# Design review of a nanobody against a Trm112 family protein

## The starting design

The starting design was a nanobody (VHH) modelled against a Trm112 family protein from Wenzhouxiangella sp. XN201.

Target sequence: MPDPLLDILVCPVSHEPLRPLEKRRLKALNQRIDSGDVQYVDHSDVTETARDALITRDDKVIYLVFDGIPVLLPDRGIGTTQFTDPL

Starting nanobody: QVQLVESGGGSVQAGGSLRLSCAASGSDEEFLLQAWFRQAPGKGREGVAVIFFKPYYADAVKGRFTISQDNAKNTLYLQMNSLKPEDTAMYYCAAVFEISRPGNIYDPELYDYWGQGTQVTVSS

Here is the predicted structure of the unmutated complex.
Amino acid sequence: MPDPLLDILVCPVSHEPLRPLEKRRLKALNQRIDSGDVQYVDHSDVTETARDALITRDDKVIYLVFDGIPVLLPDRGIGTTQFTDPL
Amino acid sequence: QVQLVESGGGSVQAGGSLRLSCAASGSDEEFLLQAWFRQAPGKGREGVAVIFFKPYYADAVKGRFTISQDNAKNTLYLQMNSLKPEDTAMYYCAAVFEISRPGNIYDPELYDYWGQGTQVTVSS
Repeated sequence: MPDPLLDILVCPVSHEPLRPLEKRRLKALNQRIDSGDVQYVDHSDVTETARDALITRDDKVIYLVFDGIPVLLPDRGIGTTQFTDPL
Repeated sequence: QVQLVESGGGSVQAGGSLRLSCAASGSDEEFLLQAWFRQAPGKGREGVAVIFFKPYYADAVKGRFTISQDNAKNTLYLQMNSLKPEDTAMYYCAAVFEISRPGNIYDPELYDYWGQGTQVTVSS
């Protein structure tokens, strides 16, 4: 069986293209997640760091990737505007 | 200018093995998707294997082919074992930096960069 037809989506909210979040920026994000300083767009806390992430082309929203699978849900975006010191 | 160059094709008897390579040049950015496609005469181009954070395989090759990459050499590989006559095709390396439209990872229209192809011929 092929792995299921993994439908690759653009941002589920804005339809912006998605690209890999650079490793340096991901490390910075994970440090803030570990400090309890990161929220999803629905204001719930992000409690788990990720080995990979995607970001919109316009740099506004990050989506985490767990076990090779992107979590492309509208309420599981991480808004970059929450960071006063940009990533 | 991004360039992809395939190598490693050739003729082999059924049951044999080949290793394809795809050297990438002209980019300092990481590809989001890297893939091997193939096209047999009279058929459309079909996805064979894709790296998207982890490897994915088409049913026809699962368990026989292995996709991998060496980031230090900017090279994508396809190890092809237990080759069958049905694997005879022109094999293409493909890549893209971002997902700009909805689609399936095996859809050639998602990929912006393509090599010229390398022929694999498997005889009975």

Residues are numbered sequentially along each chain, not by an antibody convention. All structures and binding effects here were computed, and would need experiments to confirm them.

CDR3 lay along the target's N-terminal region, where binder Ile99, Gly103 and Ile105 made backbone hydrogen bonds with target Leu18, Ile8 and Leu6, respectively. Binder Phe52, Ile99 and Ile105 gathered around target Ile8, and binder Glu98 formed a salt bridge with target Arg57. In CDR2, Phe53 covered target Asp52, Leu54, Val65 and Gly68, while Leu32 of CDR1 rested on target Pro20 and Leu54.

Each variant was built on, and compared with, the best design so far, called the working design.

## CDR2 and CDR3 along the target's N-terminal loop

The first variant tried Gly103Ser, and predicted binding dropped. Binder Gly103 had bonded to the backbone of target Ile8, but the serine variant could not be placed reliably. Glycine's small size or flexibility may have mattered in this version of the loop, and it was retained.

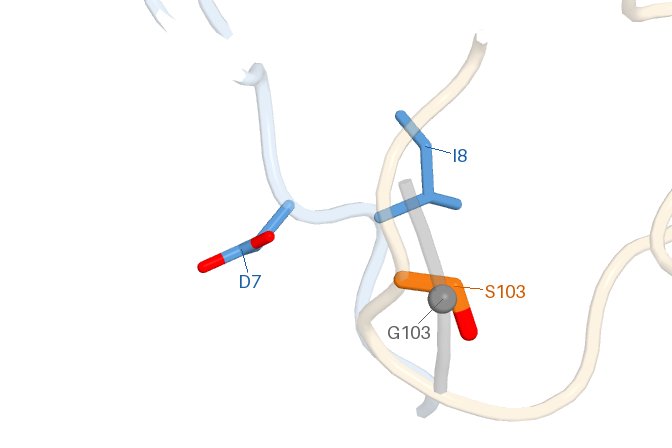
Gly103Ser laid onto the earlier pose, with the old side chain gray, the new one orange, and target Asp7 and Ile8 blue. Each close-up shows one of several predicted models, with close polar atoms joined by dashes; a bond that most other predictions lack is treated as absent in the text.

Tyr56Phe appeared strongly detrimental to predicted binding. The binder's tyrosine had lain against target Asp3 and Leu6, and without its hydroxyl no dependable pose emerged. Because the ring was unchanged, the result suggested that this site favored a polar tip.

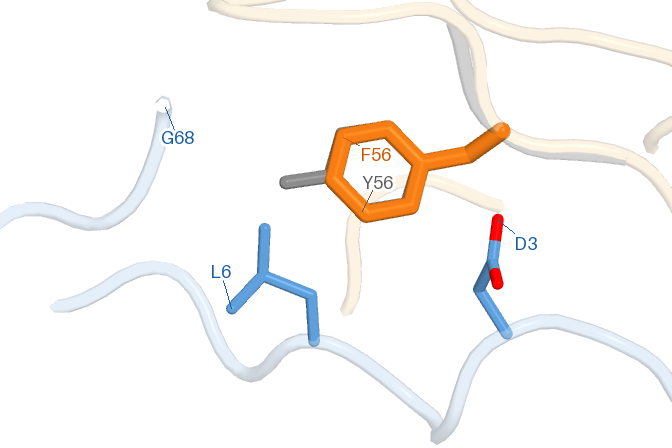
Tyr56Phe laid onto the earlier pose, with target Asp3, Leu6 and Gly68.

Built into the working design, Ile99Trp greatly loosened modelled binding. Binder Ile99 had touched target Ile8 while pairing with the backbone of target Leu18. The variant's placement was uncertain, plausibly because the indole was too large for a site where the chains ran so close.

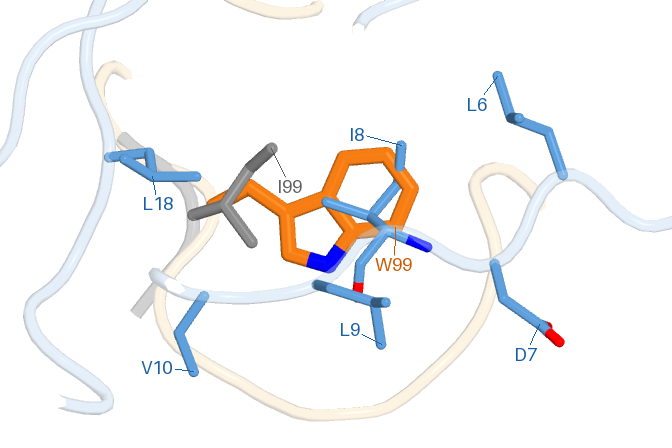
Ile99Trp laid onto the earlier pose, with target Leu6 through Val10 and Leu18.

Tyr56Arg seemed to leave predicted affinity higher, and it entered the working design. Where tyrosine had leaned on target Asp3 and Leu6, arginine formed a salt bridge with Asp3 and a hydrogen bond to the backbone of target Gly68. Its charged, hydrogen-donating tip probably suited both partners. Binder Glu30, Lys54 and Pro102 also gained contacts with target Pro20, Asp67 and Leu9, respectively, while binder Phe53 lost target Gly68.

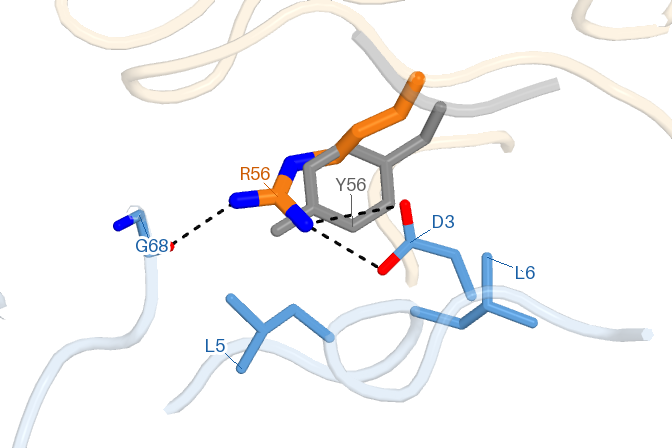
Tyr56Arg with target Asp3, Leu5, Leu6 and Gly68.

Under Gly103Ser, now alongside binder Arg56, computed affinity moved downward. The position's backbone bond switched from target Ile8 to Asp7. Binder Phe52 and Ile99 traded target Ile8 for Leu9, which binder Pro102 no longer reached. The target loop appeared to have slipped into a less favorable alignment.

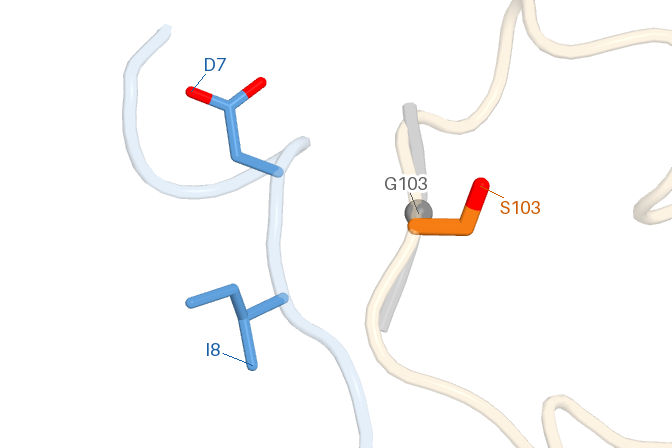
Gly103Ser with target Asp7 and Ile8.

## CDR1 and CDR2 over the target's strands

Leu32Ile left the binder's predicted hold tighter and was carried forward. In the working design, binder Leu32 had touched only target Pro20, whereas isoleucine reached target Arg19, Pro20 and Leu54. Branching nearer the backbone apparently fitted the same nonpolar volume better to these strands, although binder Pro102 lost its contact with target Leu9.

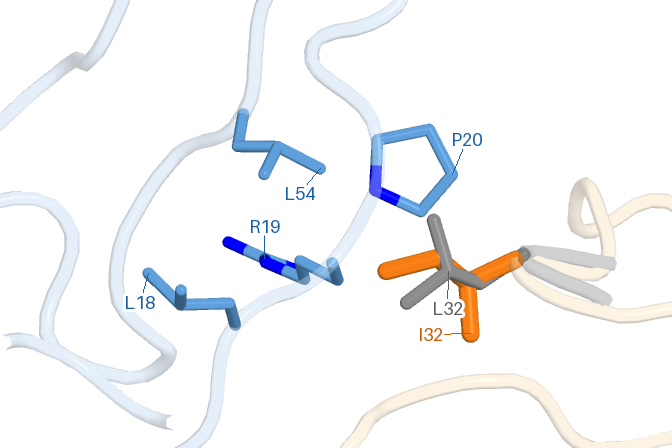
Leu32Ile with target Leu18, Arg19, Pro20 and Leu54.

The next variant tried Phe53Met, and modelled binding fell sharply. The binder's ring had spanned target Asp52, Leu54, Val65 and Gly68, and methionine yielded no trustworthy pose. Hydrophobicity alone seemed insufficient, perhaps because a flexible chain could not replace a broad, rigid face.

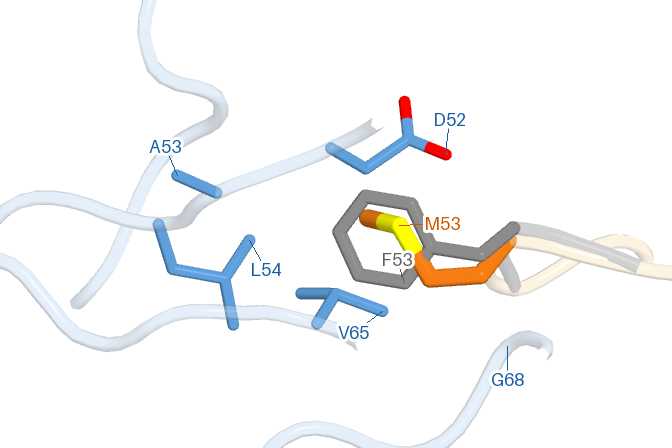
Phe53Met with target Asp52, Ala53, Leu54, Val65 and Gly68.

## CDR3 against target Leu6 to Val10

Ile105Val appeared detrimental to computed binding. Valine kept the backbone bond with target Leu6 and still touched target Leu6 and Ile8, so the contacts did not explain the loss. With one carbon fewer, it may have filled the space less completely.

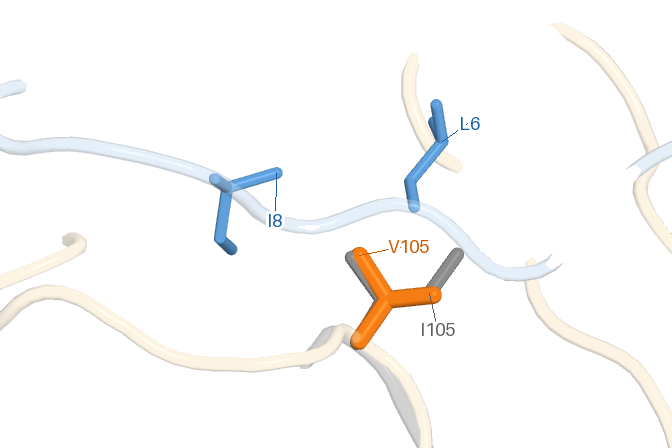
Ile105Val with target Leu6 and Ile8.

Introduced into the working design, Gly103Asp loosened predicted binding. The backbone bond with target Ile8 disappeared, and aspartate only grazed target Leu6, Asp7 and Leu9. Binder Phe52 picked up target Leu9, while binder Glu98 lost target Arg19. A carboxylate near target Asp7 may have added repulsion to the cost of the missing bond.

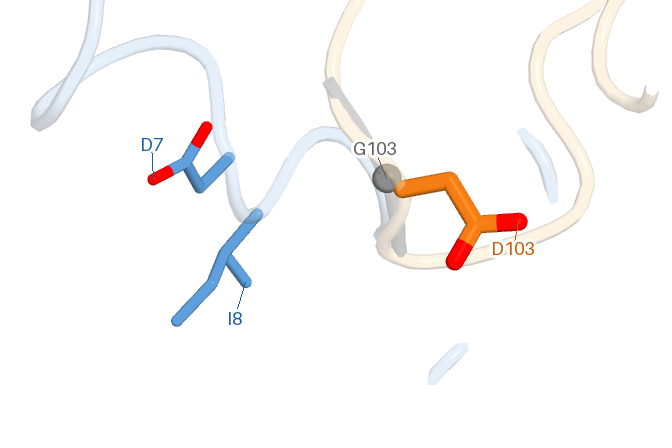
Gly103Asp with target Asp7 and Ile8.

Gly103Pro seemed to leave expected affinity far lower. No reliable pose remained to compare with glycine's bond to target Ile8. Proline has no amide hydrogen and restricts the backbone, and either property could have prevented that pairing.

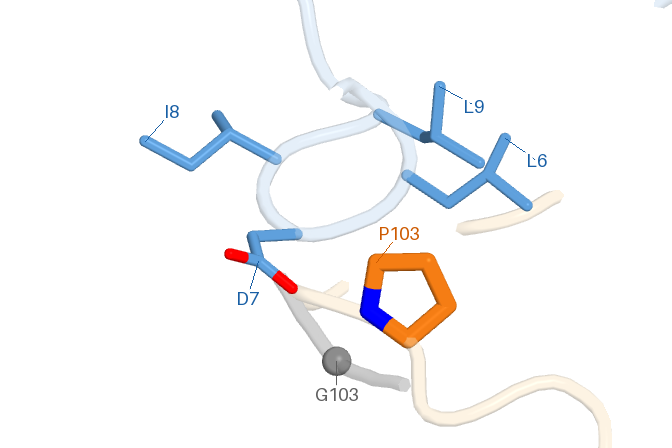
Gly103Pro with target Leu6, Asp7, Ile8 and Leu9.

Under Pro102Ser, predicted affinity moved upward, and serine joined the working design. Binder Pro102 had rested on target Val10. Serine instead hydrogen-bonded to that residue's backbone and lay against target Leu9, while binder Asp59 gained contact with target Met1. A small polar side chain probably suited this exposed stretch of backbone.

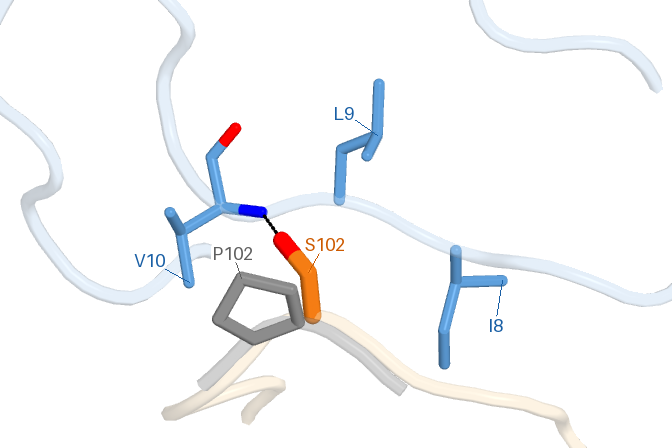
Pro102Ser with target Ile8, Leu9 and Val10.

## The edge of CDR2

Pro55Arg left the modelled hold about as it was and was not adopted. Neither proline nor arginine made a lasting target contact, which probably explained the indifference. Neighboring binder Lys54 gained packing against target Asp67 without evident benefit.

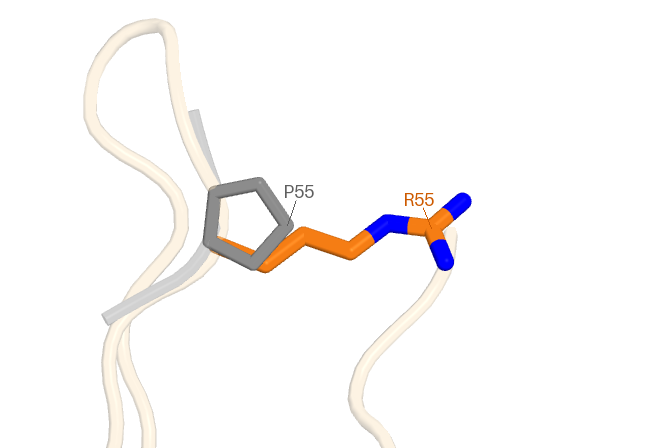
Pro55Arg, with no target residue near enough to be drawn.

## The surfaces around target Ile8 and Leu54

Another variant tried Ile99Phe, and predicted binding dropped steeply. The backbone bond with target Leu18 survived, but the side chain moved from target Ile8 to Leu9. Binder Phe52 exchanged target Ile8 for Leu6, binder Ser102 lost target Leu9, and binder Gly103 lost its bond with target Ile8. As with tryptophan, an aromatic ring seemed too bulky here.

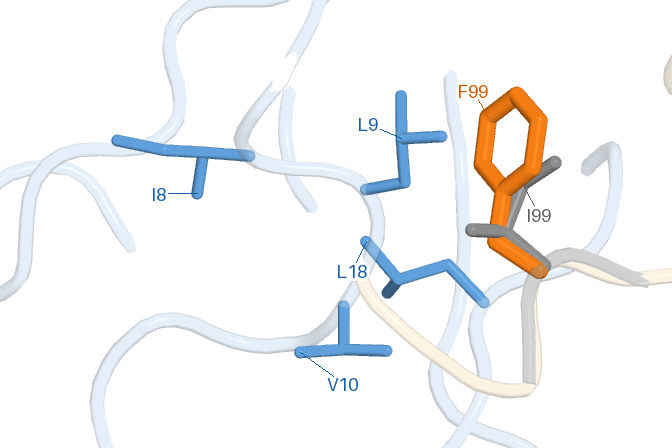
Ile99Phe with target Ile8, Leu9, Val10 and Leu18.

Ser102Ile appeared highly detrimental to modelled binding. Serine's bond to target Val10 and packing on target Leu9 gave way to glancing contacts with target Asp7 and Val10. Binder Phe52 and Ile99 shifted from target Ile8 to Leu9, and binder Gly103 lost its backbone bond, though binder Ser100 gained target Pro17. The branched, nonpolar side chain probably displaced the target loop.

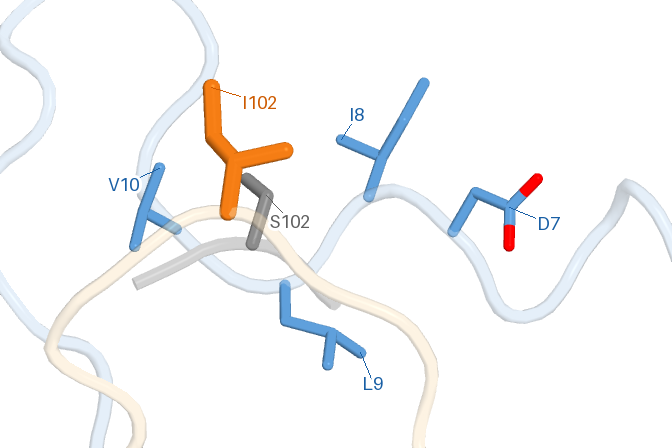
Ser102Ile with target Asp7, Ile8, Leu9 and Val10.

Made together in the working design, Phe53Gly and Ile99Leu greatly loosened predicted binding. The first removed the ring covering target Asp52, Leu54 and Val65, and the second reshaped the side chain against target Ile8. No convincing pose resulted. The earlier methionine result made the missing ring a likely cause, but neither edit was tested alone.

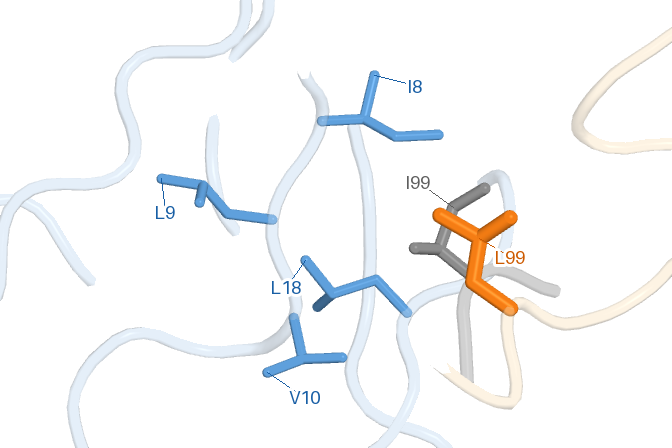
Ile99Leu laid onto the earlier pose, with target Ile8, Leu9, Val10 and Leu18.

Ser102Lys seemed to leave computed affinity lower. Lysine still touched target Leu9 but lacked serine's bond to target Val10. Binder Ser100 gained target Pro17, and binder Asp59 lost target Met1. This pointed to the hydrogen bond as serine's advantage, with flexible lysine perhaps easier to accommodate than isoleucine.

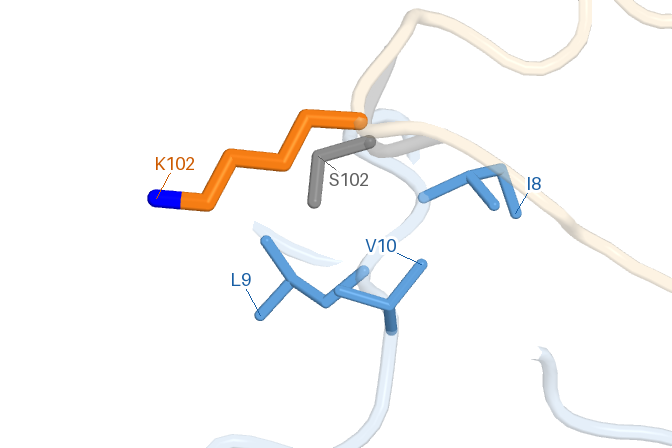
Ser102Lys with target Ile8, Leu9 and Val10.

Under Gly103Ser and Ile105Met together, predicted affinity moved upward, and both were kept. Binder Ser103 made backbone bonds with target Asp7 and Ile8, where glycine had bonded only with Ile8. Binder Met105 kept isoleucine's contact with target Ile8, but its backbone bond and other packing moved from target Leu6 to Asp7. Binder Phe53 regained target Gly68, and binder Asp59 lost target Met1.

Serine alone had fared worse twice, so flexible methionine may have let the loop accept it. However, methionine was never tried alone, and binder Ile32 and Ser102 had arrived since those variants.

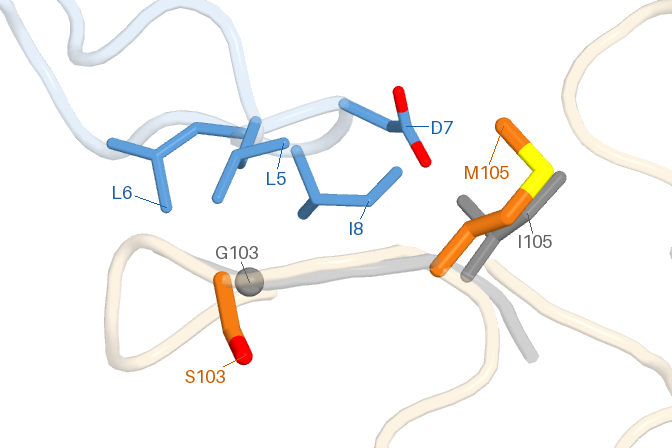
Gly103Ser and Ile105Met with target Leu5, Leu6, Asp7 and Ile8.

## The rim near target Arg19 and Pro20

Phe31Trp with Phe97Arg left the predicted hold looser, and the pair was set aside. Before and after, binder position 31 only brushed target Pro20, and position 97 only brushed target Arg19 and Pro20. Farther away, binder Ser103 and Met105 lost their bonds to target Asp7, and binder Phe53 lost target Gly68. The phenylalanines may have supported the binding loops, though the two edits' effects could not be separated.

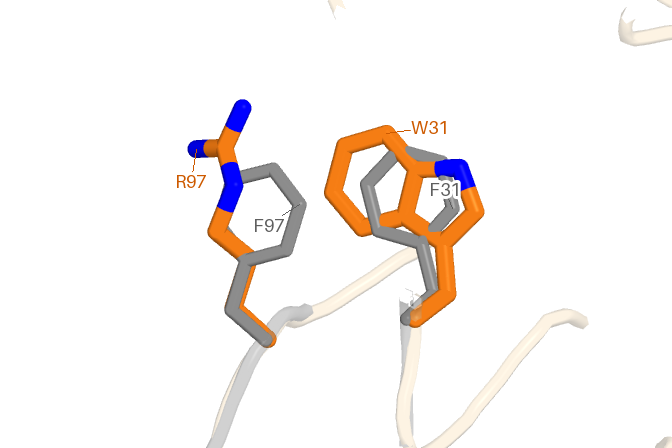
Phe31Trp and Phe97Arg, with no target residue near enough to be drawn.

## The whole interface

The best design carried Leu32Ile, Tyr56Arg, Pro102Ser, Gly103Ser and Ile105Met. It was predicted to bind far better than the start, with a confidently modelled interface.

Final nanobody: QVQLVESGGGSVQAGGSLRLSCAASGSDEEFILQAWFRQAPGKGREGVAVIFFKPRYADAVKGRFTISQDNAKNTLYLQMNSLKPEDTAMYYCAAVFEISRSSNMYDPELYDYWGQGTQVTVSS

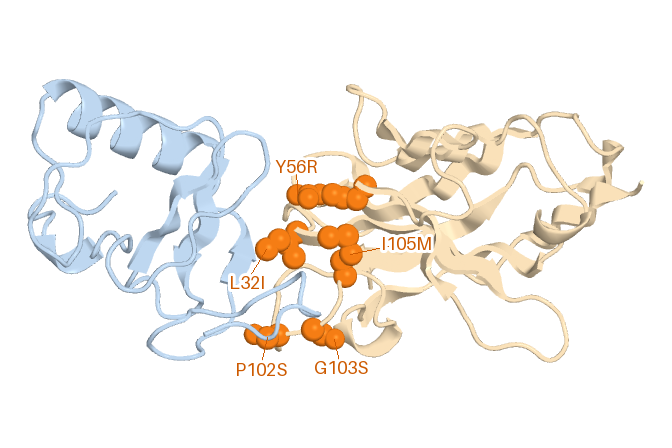
The final complex, with the target pale blue, the binder pale orange and side chains that differ from the start as orange spheres.

The predictions favored a binder that enclosed target Ile8 and hydrogen-bonded along the surrounding backbone. Binder Phe52, Ile99, Met105 and Leu110 supplied the nonpolar enclosure, while binder Ser102 bonded to target Val10 and binder Ser103 to target Asp7 and Ile8. Serine at 103 was favored only in the variant that also brought Met105. Beside binder Ile105, glycine did best.

Over the target's strands, the predictions favored a branched isoleucine at binder position 32 and an aromatic ring at 53. Binder Glu98 kept its salt bridge with target Arg57 but was never varied. Binder position 56 did best with arginine, whose bond to target Gly68 persisted in the final model although its salt bridge with target Asp3 did not.

On the binder, the predictions argued against aromatic bulk at 99, isoleucine or lysine at 102, proline or aspartate at 103, valine at 105, and removing the ring at 53 or the polar tip at 56. The recurring warning sign was binder packing that slid from target Ile8 onto Leu9, which accompanied weaker predicted binding each time it appeared.